Shaping a nanobody against a helical face of phospholipase A2

A single phenylalanine lies among the cysteines of a helical face of phospholipase A2 from Bifurcata, the only aromatic residue in the site considered here. The binder is a nanobody of 114 residues, edited by a script that works each time on the best design so far, called the reference. No experiment stands behind what follows: the structures and every verdict on binding come from computation.

The target sequence is MKIHWGLMVLLIYGVLKADGSLLEFGHMIRKLTGKTAFPYYTSYGCYCGLGGKGQPRDATDSCCFAHDCCYGKLKDCHTKTERYNYTIEGGNVTCGNGSQCETQICECDKTAAVCFRDNLDSYNKKYIFYPDTHCTEKTMPC

The starting nanobody is QVQLVESGGGLVQAEGSLRLSCLVSGDINRLPLMGWYRQAPGKQREFVARIFFNDITHYADSVRGRFTISKDNSKKTLYLQMGSLQPEDTAVYYCRLLYNSDYWGQGTQVTVSS

Computed backbone of the complex, before any changes:
Amino acid sequence: MKIHWGLMVLLIYGVLKADGSLLEFGHMIRKLTGKTAFPYYTSYGCYCGLGGKGQPRDATDSCCFAHDCCYGKLKDCHTKTERYNYTIEGGNVTCGNGSQCETQICECDKTAAVCFRDNLDSYNKKYIFYPDTHCTEKTMPC
Amino acid sequence: QVQLVESGGGLVQAEGSLRLSCLVSGDINRLPLMGWYRQAPGKQREFVARIFFNDITHYADSVRGRFTISKDNSKKTLYLQMGSLQPEDTAVYYCRLLYNSDYWGQGTQVTVSS
Repeated sequence: MKIHWGLMVLLIYGVLKADGSLLEFGHMIRKLTGKTAFPYYTSYGCYCGLGGKGQPRDATDSCCFAHDCCYGKLKDCHTKTERYNYTIEGGNVTCGNGSQCETQICECDKTAAVCFRDNLDSYNKKYIFYPDTHCTEKTMPC
Repeated sequence: QVQLVESGGGLVQAEGSLRLSCLVSGDINRLPLMGWYRQAPGKQREFVARIFFNDITHYADSVRGRFTISKDNSKKTLYLQMGSLQPEDTAVYYCRLLYNSDYWGQGTQVTVSS
């Protein structure tokens, strides 16, 4: 047997460690844009994905910057681990009932997913897997 | 939280100019992604222009070369300078700010007479 066992474990961990809000966010992204979150929005530009520095490359990257700032306003919430309820009907996202944190996290994710859809006209594949070493500008404040 | 108030609309003759303003108030220090949209009677709301916090701009083809979007972070104000106005530009113009939510203003009417 080849080393597929190690790859399977990593894929399972990736799925299992996908926090609830990240799963809901990924679903919104796919439904609104037709693109899967990985790889199209998890490593895009300077702000889409883990961390962020410099200036956003384009409109899509700016959506991610705004999303990072939105989560940053929720300091008393577990933005990556709290599950929330939502529905999508006809391309419209409605955040469901929940705690204040759950509702606010949902609104951050909804806003970003809508932003991605609205800016698909300028989405550029050259920013997928964008090296953070190219994000050299002074980091923008929120 | 954050509020958007448009001003500067009105009646103007064809080939004239107008400058729209959008004042941003509330808990925000820097103007992130902002833009202008418009809606003519019986039509869907359409994109006009957007400006990013790094000052890169985008324009709809119908307004490129005639309209200029700009902002002033110190005054928390977004502008749309509209030149060479035509009757087809008649619409309600909306300011949009995408930050921790999707904020819209109430709109300002622009009417271009021939």

Numbering runs sequentially along each chain and follows no antibody convention. All edits are in the binder. The starting nanobody, which is the first reference, has no reliably modelled position on the target.

The first design carries Arg30Ser/Tyr99Thr, in CDR1 and CDR3, where neither original residue has contacts that can be assigned. Predicted binding is reduced. The variant also fails to settle on the target, so there is no interface from which to read a cause, and the reference stays.

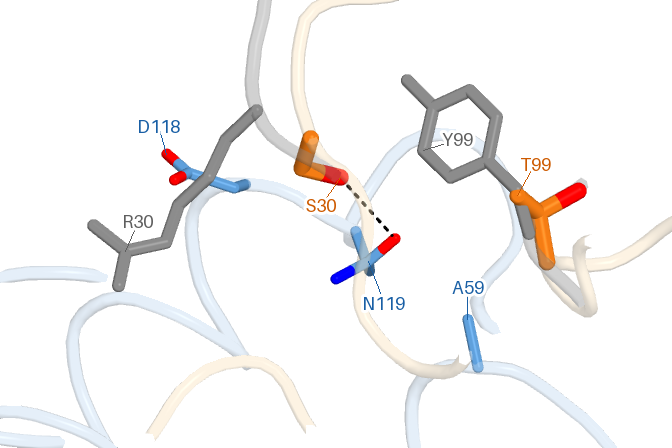
Arg30Ser/Tyr99Thr with target Ala59, Asp118 and Asn119, the old binder laid onto the new pose, with old side chains gray, new ones orange and target residues blue. Here and below, any dashes link polar atoms that lie close in one sampled model; some don't hold up in repeat predictions, and the text doesn't count them.

His58Lys alters a CDR2 histidine that likewise has no known partner. Predicted binding is greatly improved, and a well-defined complex appears in which Lys58 lies against target Asp121 and forms a salt bridge with it. Lysine is longer than histidine and more dependably charged, which probably suits this acidic loop residue. This design becomes the reference.

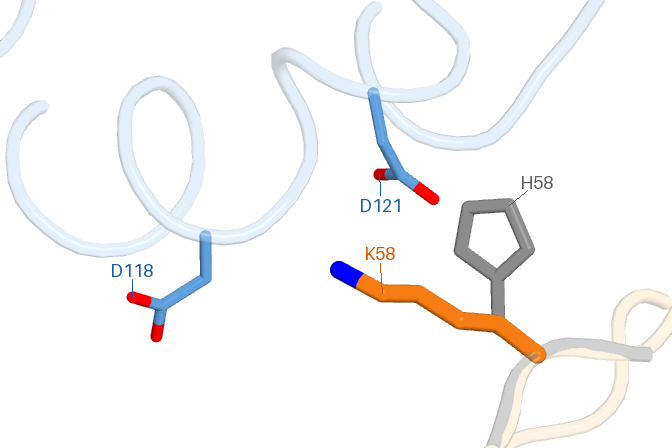
His58Lys with target Asp118 and Asp121, the old binder laid onto the new pose.

Leu33Phe/Tyr99Asn changes two contacts together. Leu33 in CDR1 rests on target Ala59, while Tyr99 covers target Phe65 and Met140 and hydrogen bonds to the backbone of Pro141. The result is a large reduction in predicted binding, with no dependable placement left. Phenylalanine may crowd the alanine, or asparagine may cover too little nonpolar surface, but the two effects cannot be separated. Both edits are dropped.

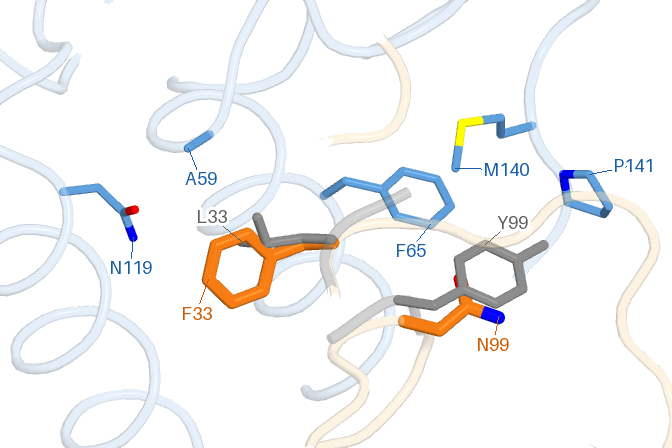
Leu33Phe/Tyr99Asn laid onto the earlier pose, with target Ala59, Phe65, Met140 and Pro141.

Ser101Tyr enlarges a CDR3 residue that only grazes target Lys73. Predicted binding is reduced, and the serine is kept. The tyrosine makes the same marginal contact, so its ring finds no new partner, although this does not explain why the design does worse.

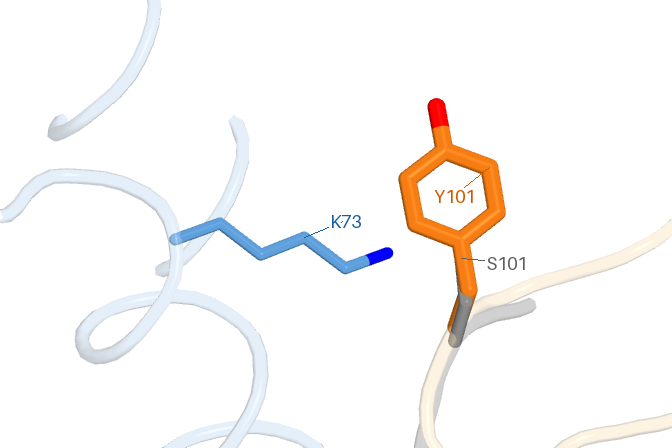
Ser101Tyr beside target Lys73.

In CDR2, Arg50His replaces an arginine that hydrogen bonds to target Asn119 and Ser122 and forms a salt bridge with Asp121. Predicted binding is sharply reduced and the binding mode becomes uncertain. A short, largely neutral histidine presumably cannot serve three partners as the long, charged arginine does. Arg50 remains.

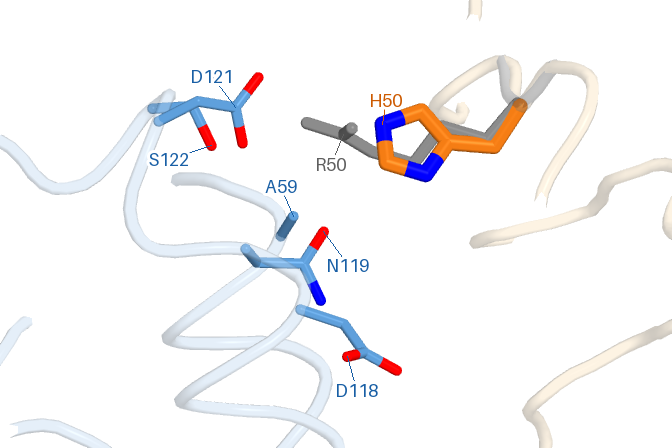
Arg50His laid onto the earlier pose, with target Asn119, Asp121 and Ser122.

The next design is Phe52Arg/Asp102Asn. Phe52 in CDR2 lies over target Arg57 and Asp58, and Asp102 in CDR3 sits against target Thr111. The pair reduces predicted binding by a wide margin, and the model no longer places the nanobody with confidence. An arginine near the target's Arg57 could be repelled, but the loss of the aspartate could matter as much. Neither edit is retained.

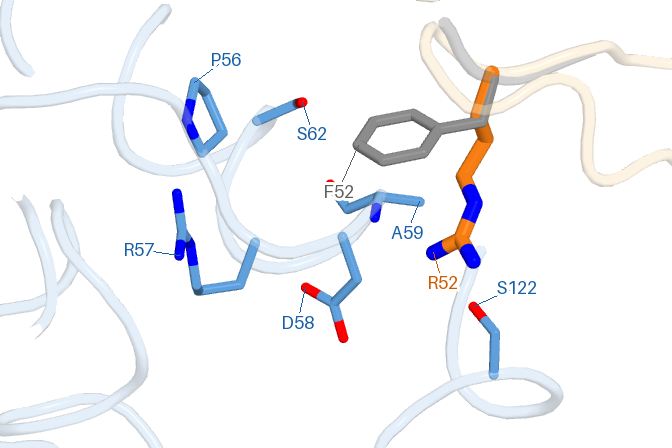
Phe52Arg laid onto the earlier pose, with target Arg57, Asp58, Ala59 and Ser62.

Leu98Thr/Asn100Gln edits CDR3, where Leu98 contacts target Cys63, Ala66 and Cys115, and Asn100 contacts target Cys69 and Cys142. A large improvement in predicted binding follows. Thr98 keeps only Cys115, whereas Gln100 lies along Cys69, Cys70 and Lys73, hydrogen bonding to Lys73 and the backbone of Cys70.

The neighbouring contacts shift as well. Binder Asn29 and Arg30 gain hydrogen bonds to the target backbone at Cys142 and Pro141 respectively, and Arg30 meets Phe65. Binder Pro32 and Tyr99 leave Met140, and Tyr99 gives up its bond to Pro141. Glutamine's extra methylene plausibly brings its amide within reach of the helix, although this design cannot divide the credit between the edits. Both pass into the new reference.

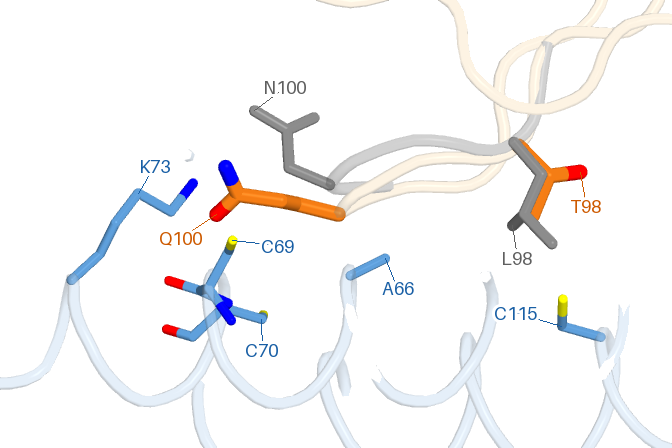
Leu98Thr/Asn100Gln with target Cys69, Cys70, Lys73 and Cys115, the old binder laid onto the new pose.

Asp102Thr concerns a residue that now merely brushes target Thr111 and Val114. Predicted binding is greatly reduced, and no trustworthy complex remains. Such faint contacts do not account for the loss. The aspartate may help hold CDR3 in shape, which would also fit the earlier design containing Asp102Asn, and it stays.

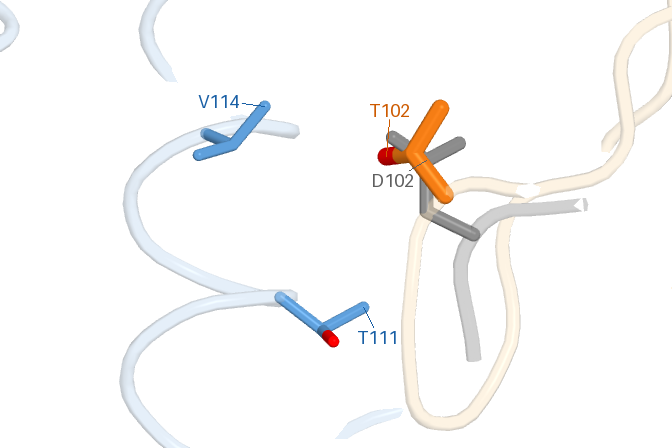
Asp102Thr with target Thr111 and Val114.

Phe52Ile exchanges an aromatic ring, by now spread over target Arg57, Asp58, Ala59 and Ser62, for a branched aliphatic side chain. Here predicted binding is improved. Ile52 touches only Asp58 and Ala59, but binder Arg50 gains Ala59, Pro32 gains Phe65 and Tyr99 gains Cys69. In exchange, binder Arg30 leaves Phe65, Leu33 leaves Ala59, and Gln100 loses its bond to the Cys70 backbone. A more compact hydrophobic residue may let the surrounding loops seat better. The design is adopted as the reference.

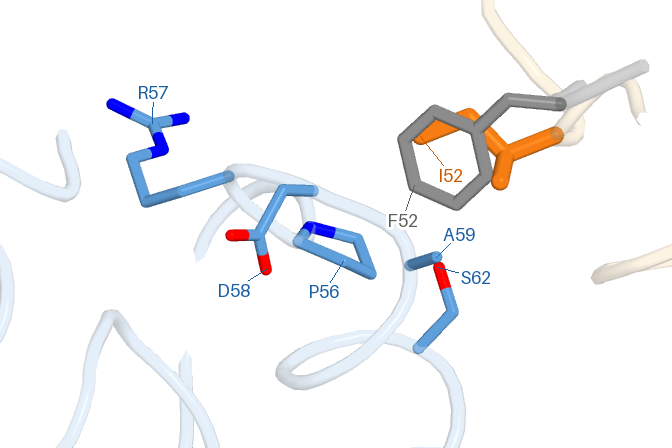
Phe52Ile with target Arg57, Asp58, Ala59 and Ser62.

Tyr99Phe removes the hydroxyl from a ring that rests on target Phe65, Ala66 and Cys69. This leaves predicted binding essentially unchanged. Phe99 keeps all three contacts and adds Cys142. Binder Phe53 picks up Phe65 as Pro32 loses it, and Gln100 drops a hydrogen bond that it makes in the reference to the backbone of Cys69. The ring appears to matter more than the hydroxyl on this nonpolar patch, and the reference keeps its tyrosine.

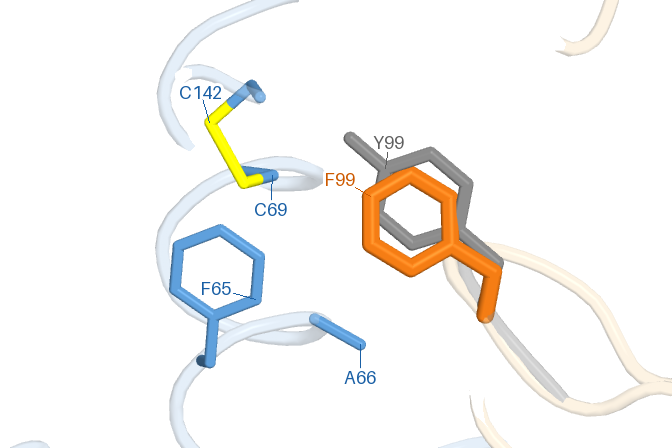
Tyr99Phe with target Phe65, Ala66, Cys69 and Cys142.

Arg50Tyr/Tyr99Ser replaces both that ring and the arginine engaging target Ala59, Asn119, Asp121 and Ser122. Predicted binding is strongly reduced, and the nanobody takes a different pose. Tyr50 moves to target Phe65, Met140 and Pro141, hydrogen bonding to the proline's backbone, while Ser99 makes a main-chain hydrogen bond with Ala59. These new contacts apparently do not compensate for a lost salt bridge and a lost ring, whose separate costs are unknown. The design is set aside.

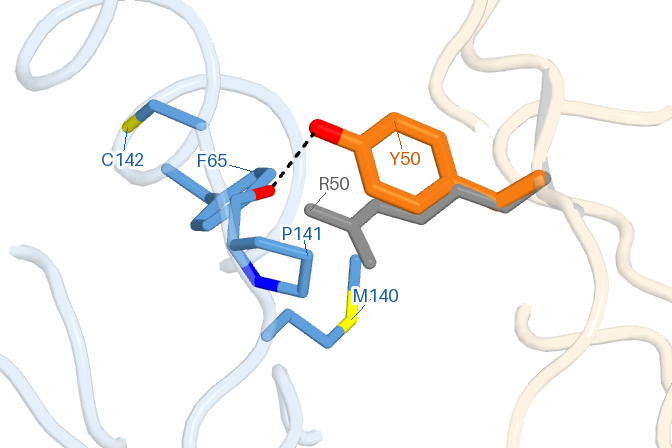
Arg50Tyr with target Phe65, Met140, Pro141 and Cys142, the old binder laid onto the new pose.

Tyr99Phe/Gln100Asn pairs the hydroxyl removal with a shorter amide. In the reference, Tyr99 covers its nonpolar patch, and Gln100 runs along target Cys69, Cys70 and Lys73, hydrogen bonding to Lys73 and the Cys69 backbone. The outcome is much reduced predicted binding. Phe99 makes the same contacts as it does when introduced alone, and binder Pro32 again leaves Phe65, but Asn100 touches only Cys70 and forms neither hydrogen bond. Since Tyr99Phe alone is neutral, the shorter reach at position 100 is the likely cause. The reference stands.

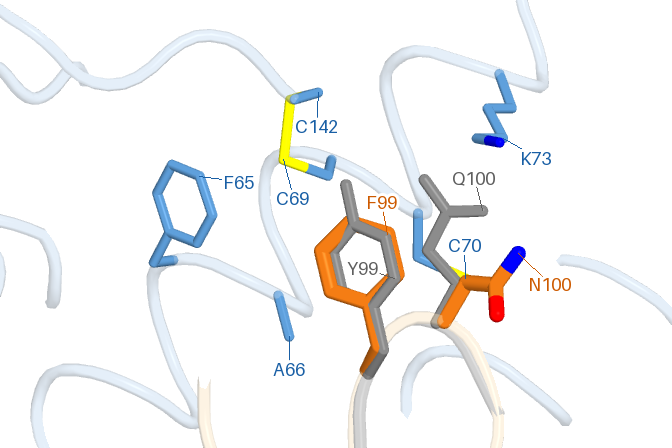
Tyr99Phe/Gln100Asn with target Phe65, Cys69, Cys70 and Lys73.

Arg96Asn takes away the CDR3 arginine that forms a salt bridge with target Asp118. Predicted binding is heavily reduced. Asn96 finds no lasting partner, and binder Arg50 gains a hydrogen bond to the Asp118 backbone while losing Ala59 and its bond to Ser122. The edit therefore seems both to remove a charge pair and to disturb the adjacent network, and it is not carried forward.

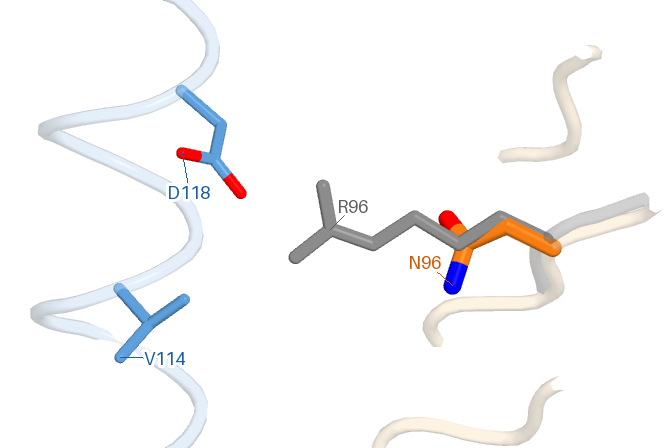
Arg96Asn with target Val114 and Asp118.

Pro32Asn puts a polar residue in place of the CDR1 proline that leans on target Phe65. Predicted binding is about the same. Asn32 hydrogen bonds to the backbone of target Ser62, binder Arg30 trades its packing on Pro141 for Phe65 and Met140, and binder Asn54 bonds to target Gln55. The gains and losses seem to balance, and Pro32 is retained.

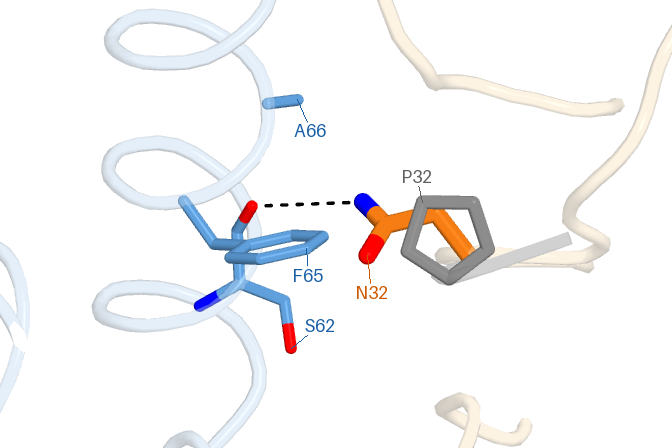
Pro32Asn with target Ser62, Phe65 and Ala66.

Arg30Ser, now on its own, shortens a residue that lies against target Pro141 and hydrogen bonds to its backbone. There is no clear change in predicted binding, although Ser30 only skims Phe65, Met140, Pro141 and Cys142. The arginine's hold on the target's tail appears dispensable in this background. The reference is not replaced.

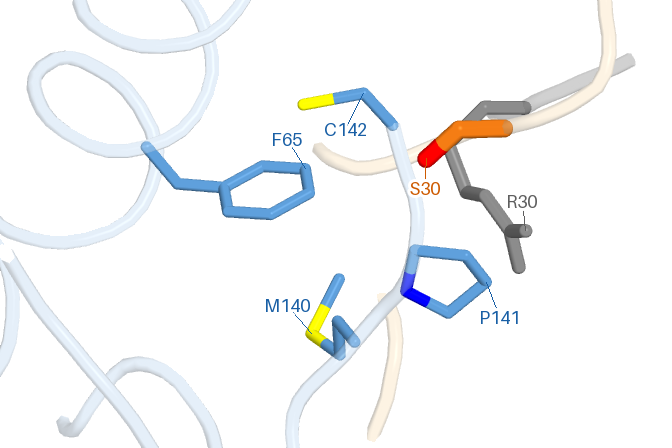
Arg30Ser with target Phe65, Met140, Pro141 and Cys142.

The best design overall is thus the one produced by Phe52Ile, which carries Phe52Ile/His58Lys/Leu98Thr/Asn100Gln relative to the start. Its predicted binding is greatly improved and its interface is confidently modelled.

Its sequence is QVQLVESGGGLVQAEGSLRLSCLVSGDINRLPLMGWYRQAPGKQREFVARIIFNDITKYADSVRGRFTISKDNSKKTLYLQMGSLQPEDTAVYYCRLTYQSDYWGQGTQVTVSS

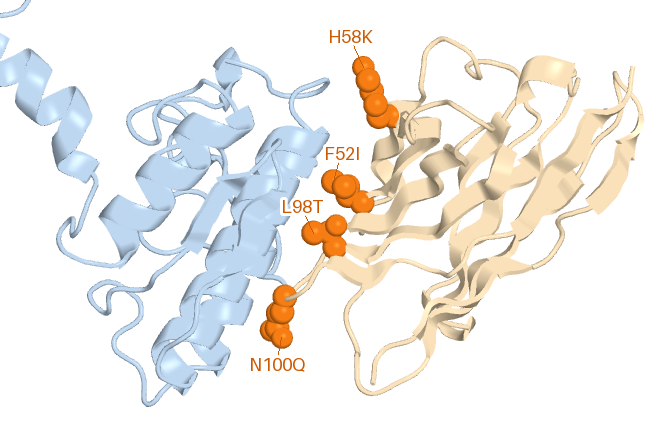
The final complex, with the target pale blue, the binder pale orange and the side chains that differ from the start as orange spheres.

On this target the predictions favor long, positively charged side chains opposite the acidic residues: binder Arg96 for Asp118, and binder Arg50 and Lys58 for Asp121, with Arg50 also bonding to Asn119 and Ser122. Along the helix they favor an aromatic ring at binder position 99, either tyrosine or phenylalanine, over target Phe65, Ala66 and Cys69, followed by a glutamine at 100 long enough to bond to Lys73 and the backbone. A compact hydrophobic residue is preferred at binder position 52, against target Asp58 and Ala59. Threonine at 98 is compatible with this arrangement, though never tested alone, and positions 30 and 32 each tolerate the small polar replacement tried.

The predictions argue against shortening or neutralizing the basic residues, shortening Gln100, placing a tyrosine at 101, or replacing Asp102 despite its slight contact. Every design that loses the ring at 99 also fares worse, although always in the company of another edit.